# An antibody Fv against a cyanobacterial DUF2283 protein

The starting design was an antibody Fv for which modelling found no dependable position on its target, a DUF2283 domain-containing protein from Cyanobacteriota. Every structure and binding effect described here was computed, not measured.

Target sequence: MKVIYDATKDILQIVFKDAPVEYFSEDRSGVTIDYDADDQIVALEIQAASKLVDNPRAVDHAVMD

Starting design: VH: EVQLQESGPGLVKPGGSLSLSCAASGFTLDGFRSSWVRQTPERGLEWVAYISPTDITQYAPSTVKGRFTVSRDNAKNTLYLQMNSLTSEDTAVYYCAAKNGDGGTRFDYWGQGTLVTVSS VL: DIQMTQSPASLSASVGDRVTITCRASENIYDLLAWYQQKPGKSPKLLVYNADDLEEGVPSRFSGSGSGTDFSLTISSLQPEDFATYYCQHHYYRGRTFGSGTKLEIK

Here is the predicted structure of the unmutated complex.
């Protein structure tokens, strides 16, 4: 799983798998969900990420067992 | 002074090709969702193609699939639509549009439209 | 494809009237629907997004409502400048389909 923040475009991307995107959906918050040809999620895209996420340049990752 | 401006009108014979351009000024396209929309009196507004800021493309399925290609040149701040294998059904006014949708701020910019005529 | 059925196709009303136009999706699009106004010779103008959120600069006499498959646009007190064609558009995951439009004529 990759987390990519493009600071020039202010886009935060969370990529679940390396597959071609066939289509996407969008919710009211401006988050898009990218899908492959088999209707499987490929990525999330958050436009204007600095307005939605407190610090898009930092990720805290934890595994809770 | 935000503006989108499509290339001038085009006349093409059936089976031909045409490339439309849409130059943006007053903002940069690379952070925007961009689309091509066309219009006729008979069919009204019809979505044609879409390109995301991350270069994800989507096309209206049955009318343009495999024939049209949308692209963006960030250095020229210009959106393109390559149209191949044109038929009379593709005659329309073509608009480019750009949108920066989010939960807080939204822009909705449209060009003035350009007429494409496919006629023998 | 998601089909958008818009009604009525045309409508005549007087200044000051309340008018309502409707849009129905062939499947659930949640609230992912926009309304556009287009005056003759002009490009479309966004009025409402996410079914009920008014675009900045749009007069408060315009309002949108609905969710799921049934949506409406209401003009609470019709003004002469509201003469236009109105389109709905969904932006749910498979396509960006417009409705066929409603032509509003003011008498």
């Amino acid at each position: 799983m990759k987390v990519i923040y493009d600071a020039t475009k202010d886009i935060l991307q969370i990529v679940f798998k390396d597959a071609p995107v066939e289509y996407f959906s969008e919710d009211r918050s401006g988050v898009t969900i990218d899908y492959d040809a088999d209707d499987q999620i490929v990525a999330l895209e958050i436009q204007a990420a600095s307005k939605l996420v407190d610090n898009p340049r930092a990720v805290d990752h934890a595994v809770m067992d | 002074e935000v503006q989108l401006q499509e290339s001038g009108p085009g006349l093409v014979k059936p089976g031909g090709s045409l490339s439309l351009s849409c130059a943006a000024s007053g903002f940069t396209l690379d952070g925007f969702r961009s689309s091509w929309v066309r219009q006729t009196p008979e069919r009204g507004l019809e979505w044609v193609a879409y390109i995301s800021p991350t270069d994800i493309t989507q096309y209206a399925p049955s009318t343009v699939k495999g024939r049209f290609t949308v692209s963006r040149d960030n250095a020229k701040n210009t959106l393109y639509l390559q149209m191949n294998s044109l038929t009379s059904e593709d005659t329309a006014v073509y608009y480019c549009a750009a949108k920066n949708g989010d939960g807080g701020t939204r822009f909705d910019y449209w060009g003035q439209g350009t007429l494409v005529t496919v006629s023998s | 494809d998601i089909q958008m059925t818009q009604s009525p196709a045309s409508l005549s009303a007087s200044v000051g009237d309340r008018v309502t136009i409707t849009c129905r999706a062939s499947e659930n699009i949640y609230d992912l629907l926009a309304w556009y106004q287009q005056k003759p010779g002009k490009s479309p103008k966004l009025l409402v997004y996410n079914a009920d959120d008014l675009e900045e600069g749009v007069p408060s006499r315009f309002s949108g409502s609905g969710s799921g498959t049934d949506f409406s646009l209401t003009i609470s007190s019709l003004q002469p400048e509201d003469f236009a064609t109105y389109y709905c558009q969904h932006h749910y995951y498979r396509g960006r389909t417009f409705g066929s439009g409603t032509k509003l004529e003011i008498k």

Residues are numbered sequentially along each chain, without an antibody numbering scheme.

## Target residues Phe24 to Gly30

The first trial put tyrosine in place of heavy-chain Gly101, in CDR-H3, and this appeared favorable to predicted binding. The Fv now had a defined pose, although the tyrosine only grazed target Ser29, Gln47 and Ala48. Such light contact hardly explained the gain; replacing a flexible glycine may have steadied the loop. This variant became the current lead.

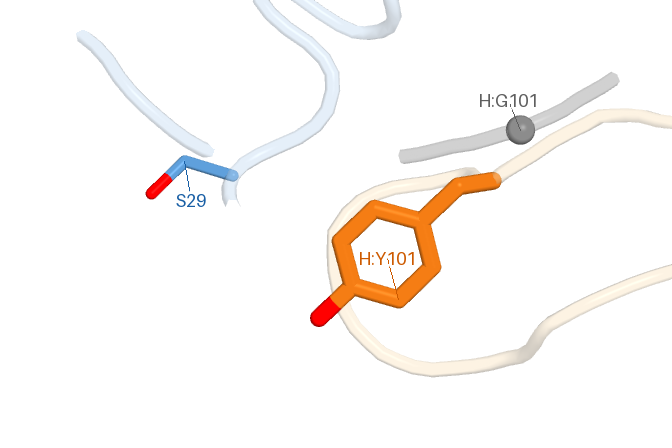
Tyrosine in place of heavy-chain Gly101 beside target Ser29, with old side chains gray, new ones orange and target residues blue in all close-ups. Only one of the repeated predictions is pictured each time, with dashes for its possible hydrogen bonds; the text goes by what most predictions agree on, which may be fewer bonds.

In simulations, a variant with leucine in place of heavy-chain Tyr50, in CDR-H2, was predicted to bind about as favorably as the current lead. Both side chains rested against target Phe24, suggesting that either hydrophobic surface could serve. Other contacts with that ring shifted from the light chain to the heavy chain. The tyrosine was retained.

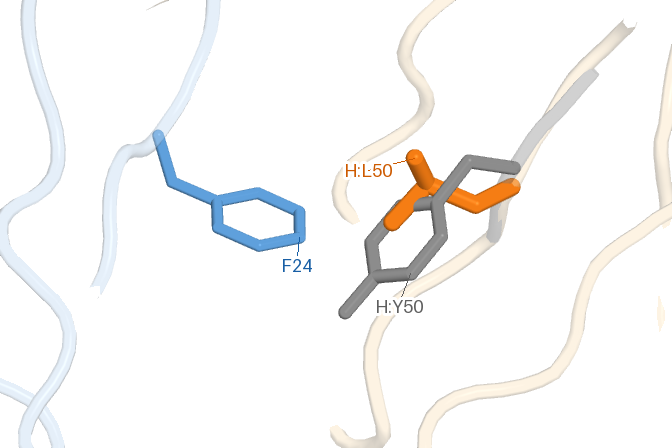
Leucine in place of heavy-chain Tyr50, with target Phe24.

With phenylalanine in place of light-chain Asn50, in CDR-L2, the modelled interaction gained strength. The asparagine's hydrogen bond to the backbone of target Arg28 was lost, but the binder's own backbone still bonded to that residue, and the ring lay against both target Asp27 and Arg28. Light-chain Tyr49 also gained a hydrogen bond to target Glu26. Broader packing probably outweighed the lost bond, and the mutation was carried forward.

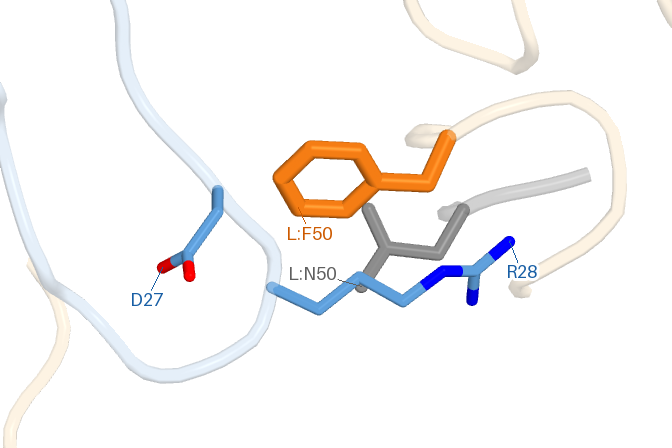
Phenylalanine in place of light-chain Asn50, with target Asp27 and Arg28.

Isoleucine in place of heavy-chain Tyr101 was predicted to reduce affinity. In the current lead the tyrosine had settled against target Ser29, whereas isoleucine merely brushed Ser29, Gly30, Gln47 and Ala48. Hydrogen bonds from other binder residues to target Glu26, Gln47 and Lys51 also disappeared. A shorter, branched side chain apparently fitted this loop less well, and tyrosine stayed.

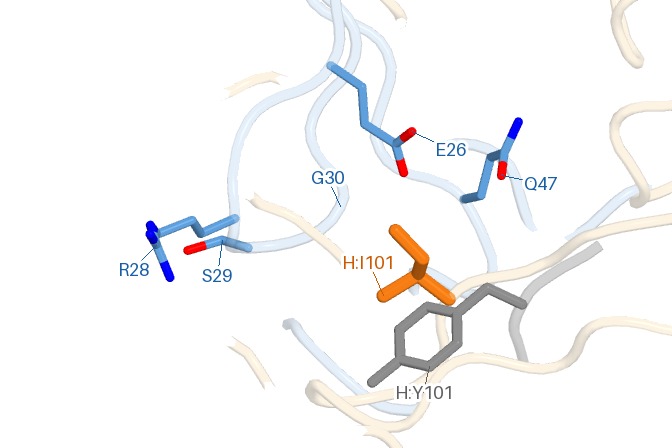
Isoleucine in place of heavy-chain Tyr101, with target Glu26, Arg28, Ser29, Gly30 and Gln47.

## The strands facing the heavy chain

Threonine in place of heavy-chain Arg33, together with histidine in place of heavy-chain Thr54, seemed unfavorable to computed binding. The arginine had formed a salt bridge with target Glu26 and a hydrogen bond to Gln47; threonine made neither and leaned on target Phe24. The histidine preserved a hydrogen bond to target Glu45 and added contact with Ile11. Losing the salt bridge was a plausible cause, but the mutations were not tested separately. Neither was kept.

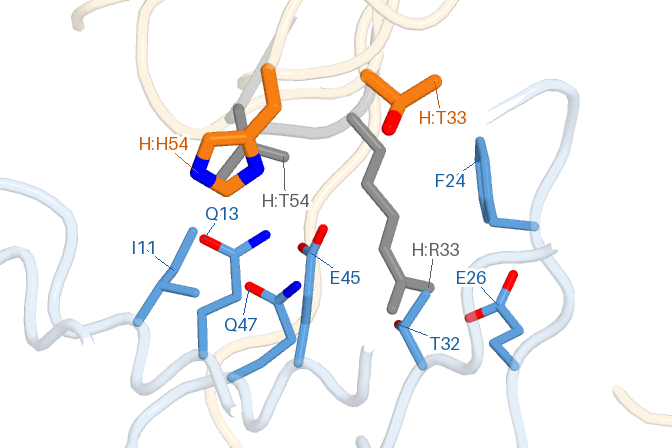
Threonine in place of heavy-chain Arg33 and histidine in place of heavy-chain Thr54, with target Ile11, Phe24, Glu26, Glu45 and Gln47.

The next trial combined phenylalanine in place of heavy-chain Ile56 with leucine in place of heavy-chain Asn100, and the variant was predicted to bind more favorably than the current lead. Where isoleucine had reached only target Val21, the ring extended along Val21, Glu22, Tyr23 and Phe24. Leucine exchanged a hydrogen bond to target Gln47 for nonpolar contact, while the backbones of heavy-chain Gly31 and Lys99 took up hydrogen bonds to that glutamine. Either mutation could have contributed, and both were adopted.

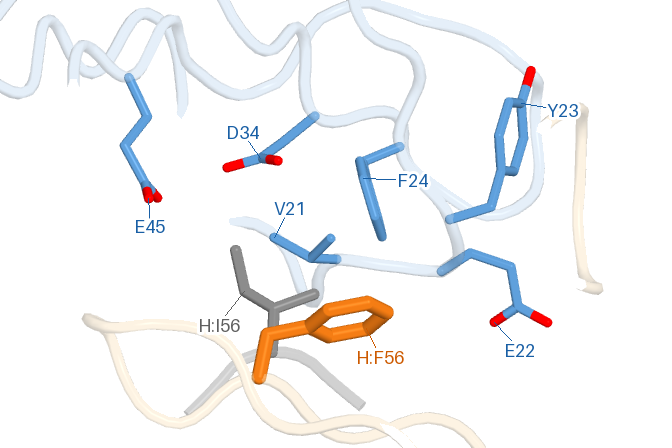
Phenylalanine in place of heavy-chain Ile56, with target Val21, Glu22, Tyr23 and Phe24.

With glutamine in place of heavy-chain Phe32, in CDR-H1, the predicted interaction lost a great deal of strength. Both residues had only marginal contact with target Gln47, so direct contacts did not explain the loss. However, heavy-chain Arg33, Lys99 and Leu100 each lost an interaction with that glutamine, suggesting that the phenylalanine supported the surrounding loops. It was left in place.

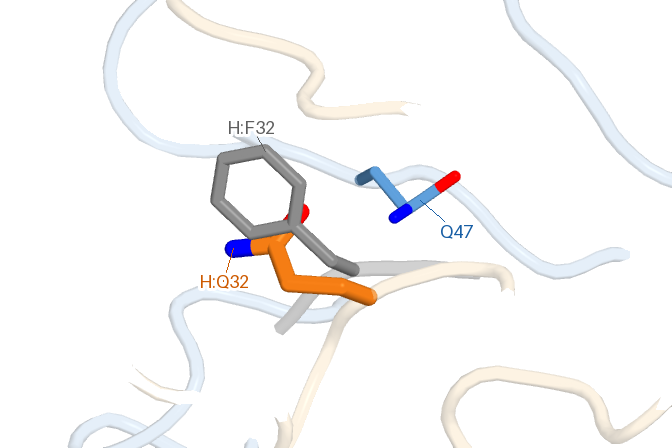
Glutamine in place of heavy-chain Phe32, with target Gln47.

## Around target Glu26

Phenylalanine in place of heavy-chain Tyr101, paired with leucine in place of heavy-chain Arg106, lowered the computed affinity. The ring at position 101 stayed against target Gly30 but traded Ser29 for Arg28. Leucine gave up the arginine's salt bridge with target Glu26 and found no lasting partner. The missing charge may have mattered, although the two effects could not be separated. The current lead was unchanged.

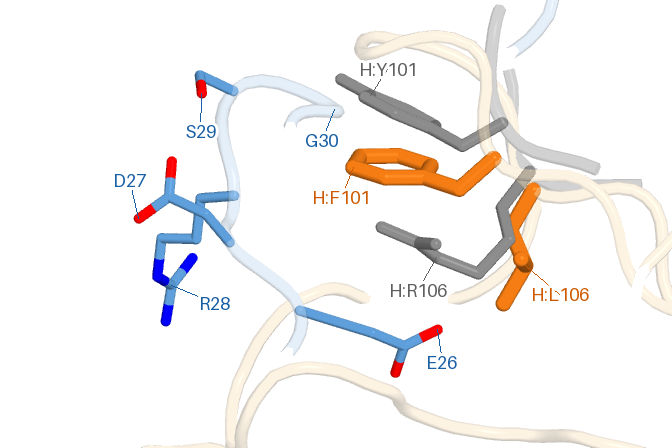
Phenylalanine in place of heavy-chain Tyr101 and leucine in place of heavy-chain Arg106, with target Glu26 through Gly30.

Glutamate in place of heavy-chain Arg106 alone appeared highly unfavorable to predicted binding. The model could no longer place the Fv reliably. Arginine had paired with target Glu26, so reversing the charge probably replaced attraction with repulsion. The mutation was discarded.

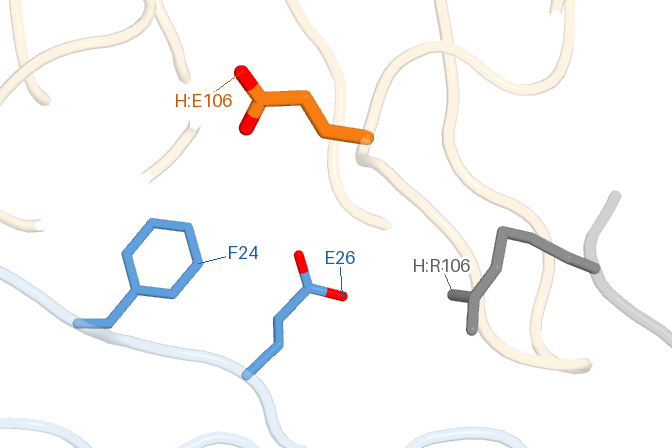
Glutamate in place of heavy-chain Arg106, laid onto the earlier design's pose, with target Phe24 and Glu26.

In simulations, the variant with lysine in place of heavy-chain Arg33 was predicted to bind more favorably than the current lead. Lysine kept the salt bridge with target Glu26, the hydrogen bond to Thr32 and the contact with Gln47. It added packing against target Thr32, while giving up packing against Glu26 and a hydrogen bond to Gln47. The contacts offered no clear reason for the gain, though a slimmer positive group may have fitted more easily. Lysine was carried forward.

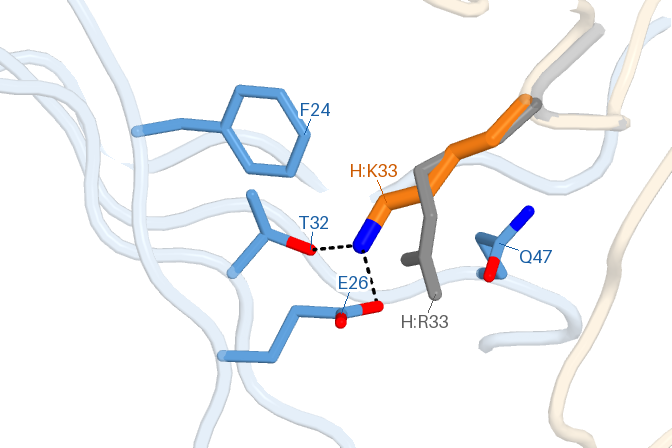
Lysine in place of heavy-chain Arg33, with target Phe24, Glu26, Thr32 and Gln47.

## The flanks of the interface

With glycine in place of heavy-chain Asp30, valine in place of heavy-chain Pro53 and lysine in place of light-chain Tyr93, the modelled interaction grew stronger. Glycine largely withdrew from target Lys9. Valine preserved a backbone hydrogen bond to target Lys9 and contact with Ile11, and also reached Gln47. The new lysine lay against target Tyr23, as the tyrosine had. The valine's wider contact may have helped, but no mutation was isolated. All three entered the current lead.

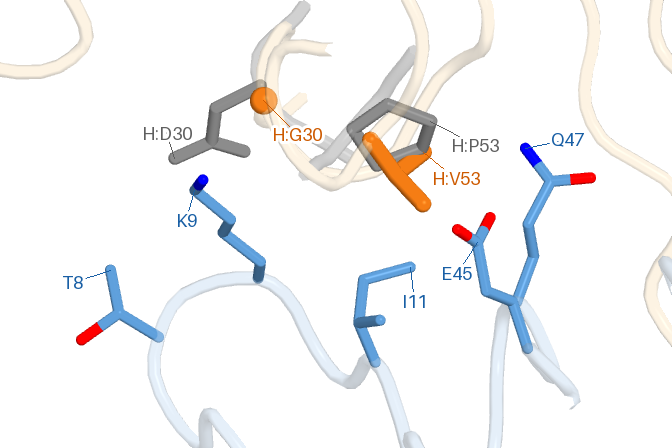
Valine in place of heavy-chain Pro53 and glycine in place of heavy-chain Asp30, with target Lys9, Ile11 and Gln47.

A light-chain variant with glutamate in place of Asp52, isoleucine in place of His91 and histidine in place of Arg96 had reduced predicted affinity. It lost the salt bridge from position 52 to target Arg28 and the hydrogen bond from position 91 to target Glu26, while position 96 still met target Phe24. New salt bridges, from light-chain Asp53 to target Arg28 and light-chain Lys93 to target Asp39, apparently did not compensate. The set was not adopted.

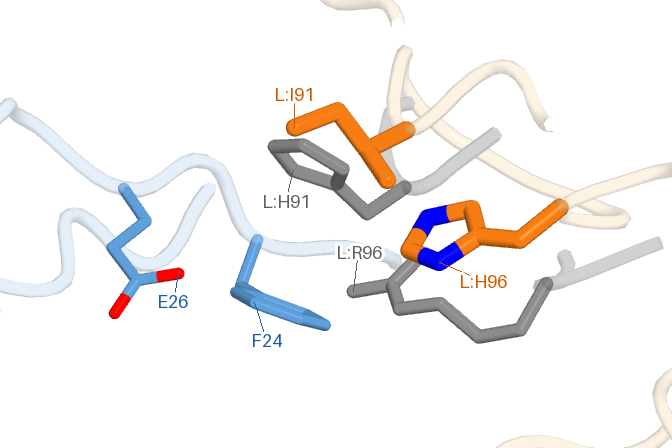
Histidine in place of light-chain Arg96 and isoleucine in place of light-chain His91, with target Phe24 and Glu26.

Asparagine in place of heavy-chain Phe56, leucine in place of light-chain Asp53 and aspartate in place of light-chain Lys93 together seemed unfavorable to modelled binding. Asparagine kept target Val21 and Phe24 but lost Glu22 and Tyr23, and the new aspartate only skimmed target Tyr23 and Phe24. Position 53 remained at the fringe of target Arg28. Poorer coverage of target Tyr23 was one possible explanation, and none of these mutations was kept.

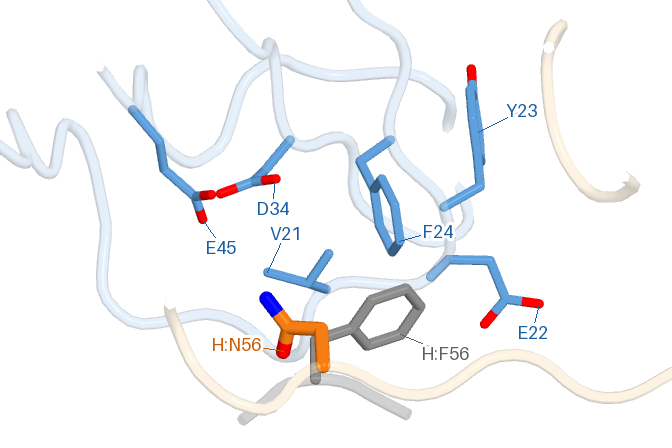
Asparagine in place of heavy-chain Phe56, with target Val21, Glu22, Tyr23 and Phe24.

The variant with lysine in place of light-chain Phe50 was predicted to bind less favorably than the current lead. The ring had covered target Glu26, Asp27 and Arg28. Lysine hydrogen-bonded to the backbone of target Glu26 but packed against Arg28 alone, and the binder's backbone bond to that arginine was lost. As with the original asparagine, a polar contact appeared a poor substitute for the ring, which was retained.

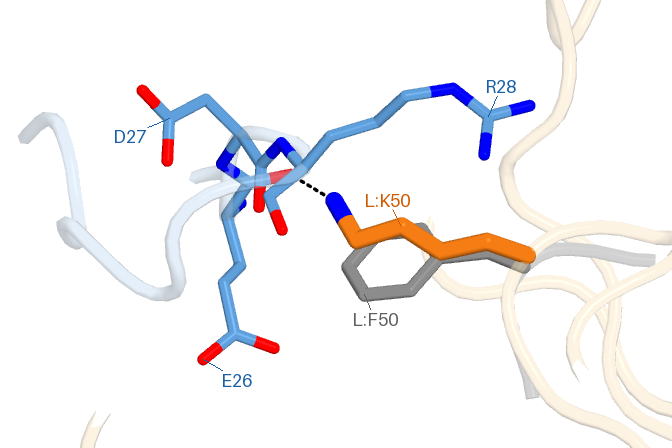
Lysine in place of light-chain Phe50, with target Glu26, Asp27 and Arg28.

With leucine in place of heavy-chain Phe56, the predicted interaction roughly kept its strength. Leucine still covered target Val21, Glu22 and Tyr23, while heavy-chain Lys33 picked up contact with target Phe24. Hydrophobic coverage therefore seemed sufficient without an aromatic ring. The current lead stood.

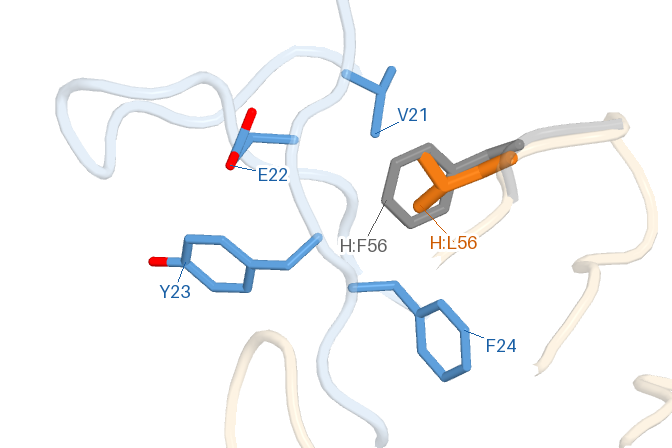
Leucine in place of heavy-chain Phe56, with target Val21, Glu22, Tyr23 and Phe24.

## The interface as a whole

The best design had a confidently modelled interface and was predicted to bind far better than the start. It carried the substitutions to heavy-chain Gly30, Lys33, Val53, Phe56, Leu100 and Tyr101, and to light-chain Phe50 and Lys93.

Final design: VH: EVQLQESGPGLVKPGGSLSLSCAASGFTLGGFKSSWVRQTPERGLEWVAYISVTDFTQYAPSTVKGRFTVSRDNAKNTLYLQMNSLTSEDTAVYYCAAKLYDGGTRFDYWGQGTLVTVSS VL: DIQMTQSPASLSASVGDRVTITCRASENIYDLLAWYQQKPGKSPKLLVYFADDLEEGVPSRFSGSGSGTDFSLTISSLQPEDFATYYCQHHYKRGRTFGSGTKLEIK

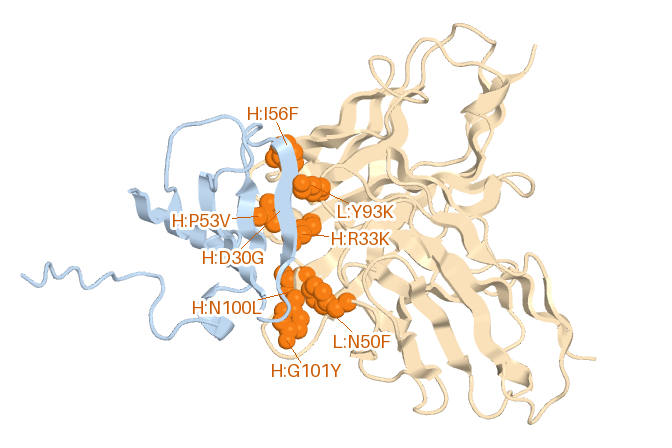
The final complex, with the target pale blue, the binder pale orange and side chains that differ from the start as orange spheres.

The predictions favored hydrophobic cover along target Val21 to Phe24, with phenylalanine or leucine at heavy-chain position 56 and tyrosine or leucine at heavy-chain position 50. Over the target's Asp27 to Gly30 stretch they favored rings, namely light-chain Phe50 and heavy-chain Tyr101. Target Glu26 was best served by positive or hydrogen-bonding partners: heavy-chain Lys33 and light-chain Tyr49 and His91, with heavy-chain Arg106 forming a salt bridge in only some models. Target Arg28 paired with light-chain Asp31 and Asp52, while target Gln47 received backbone hydrogen bonds and nonpolar contact from the heavy-chain loops.

The predictions argued against polar replacements for light-chain Phe50, against isoleucine at heavy-chain position 101 and, more tentatively, against removing the polar partners of target Glu26 and Arg28. The largest predicted losses came from a negative charge at heavy-chain position 106 and from glutamine in place of heavy-chain Phe32, a ring that mattered despite scarcely meeting the target.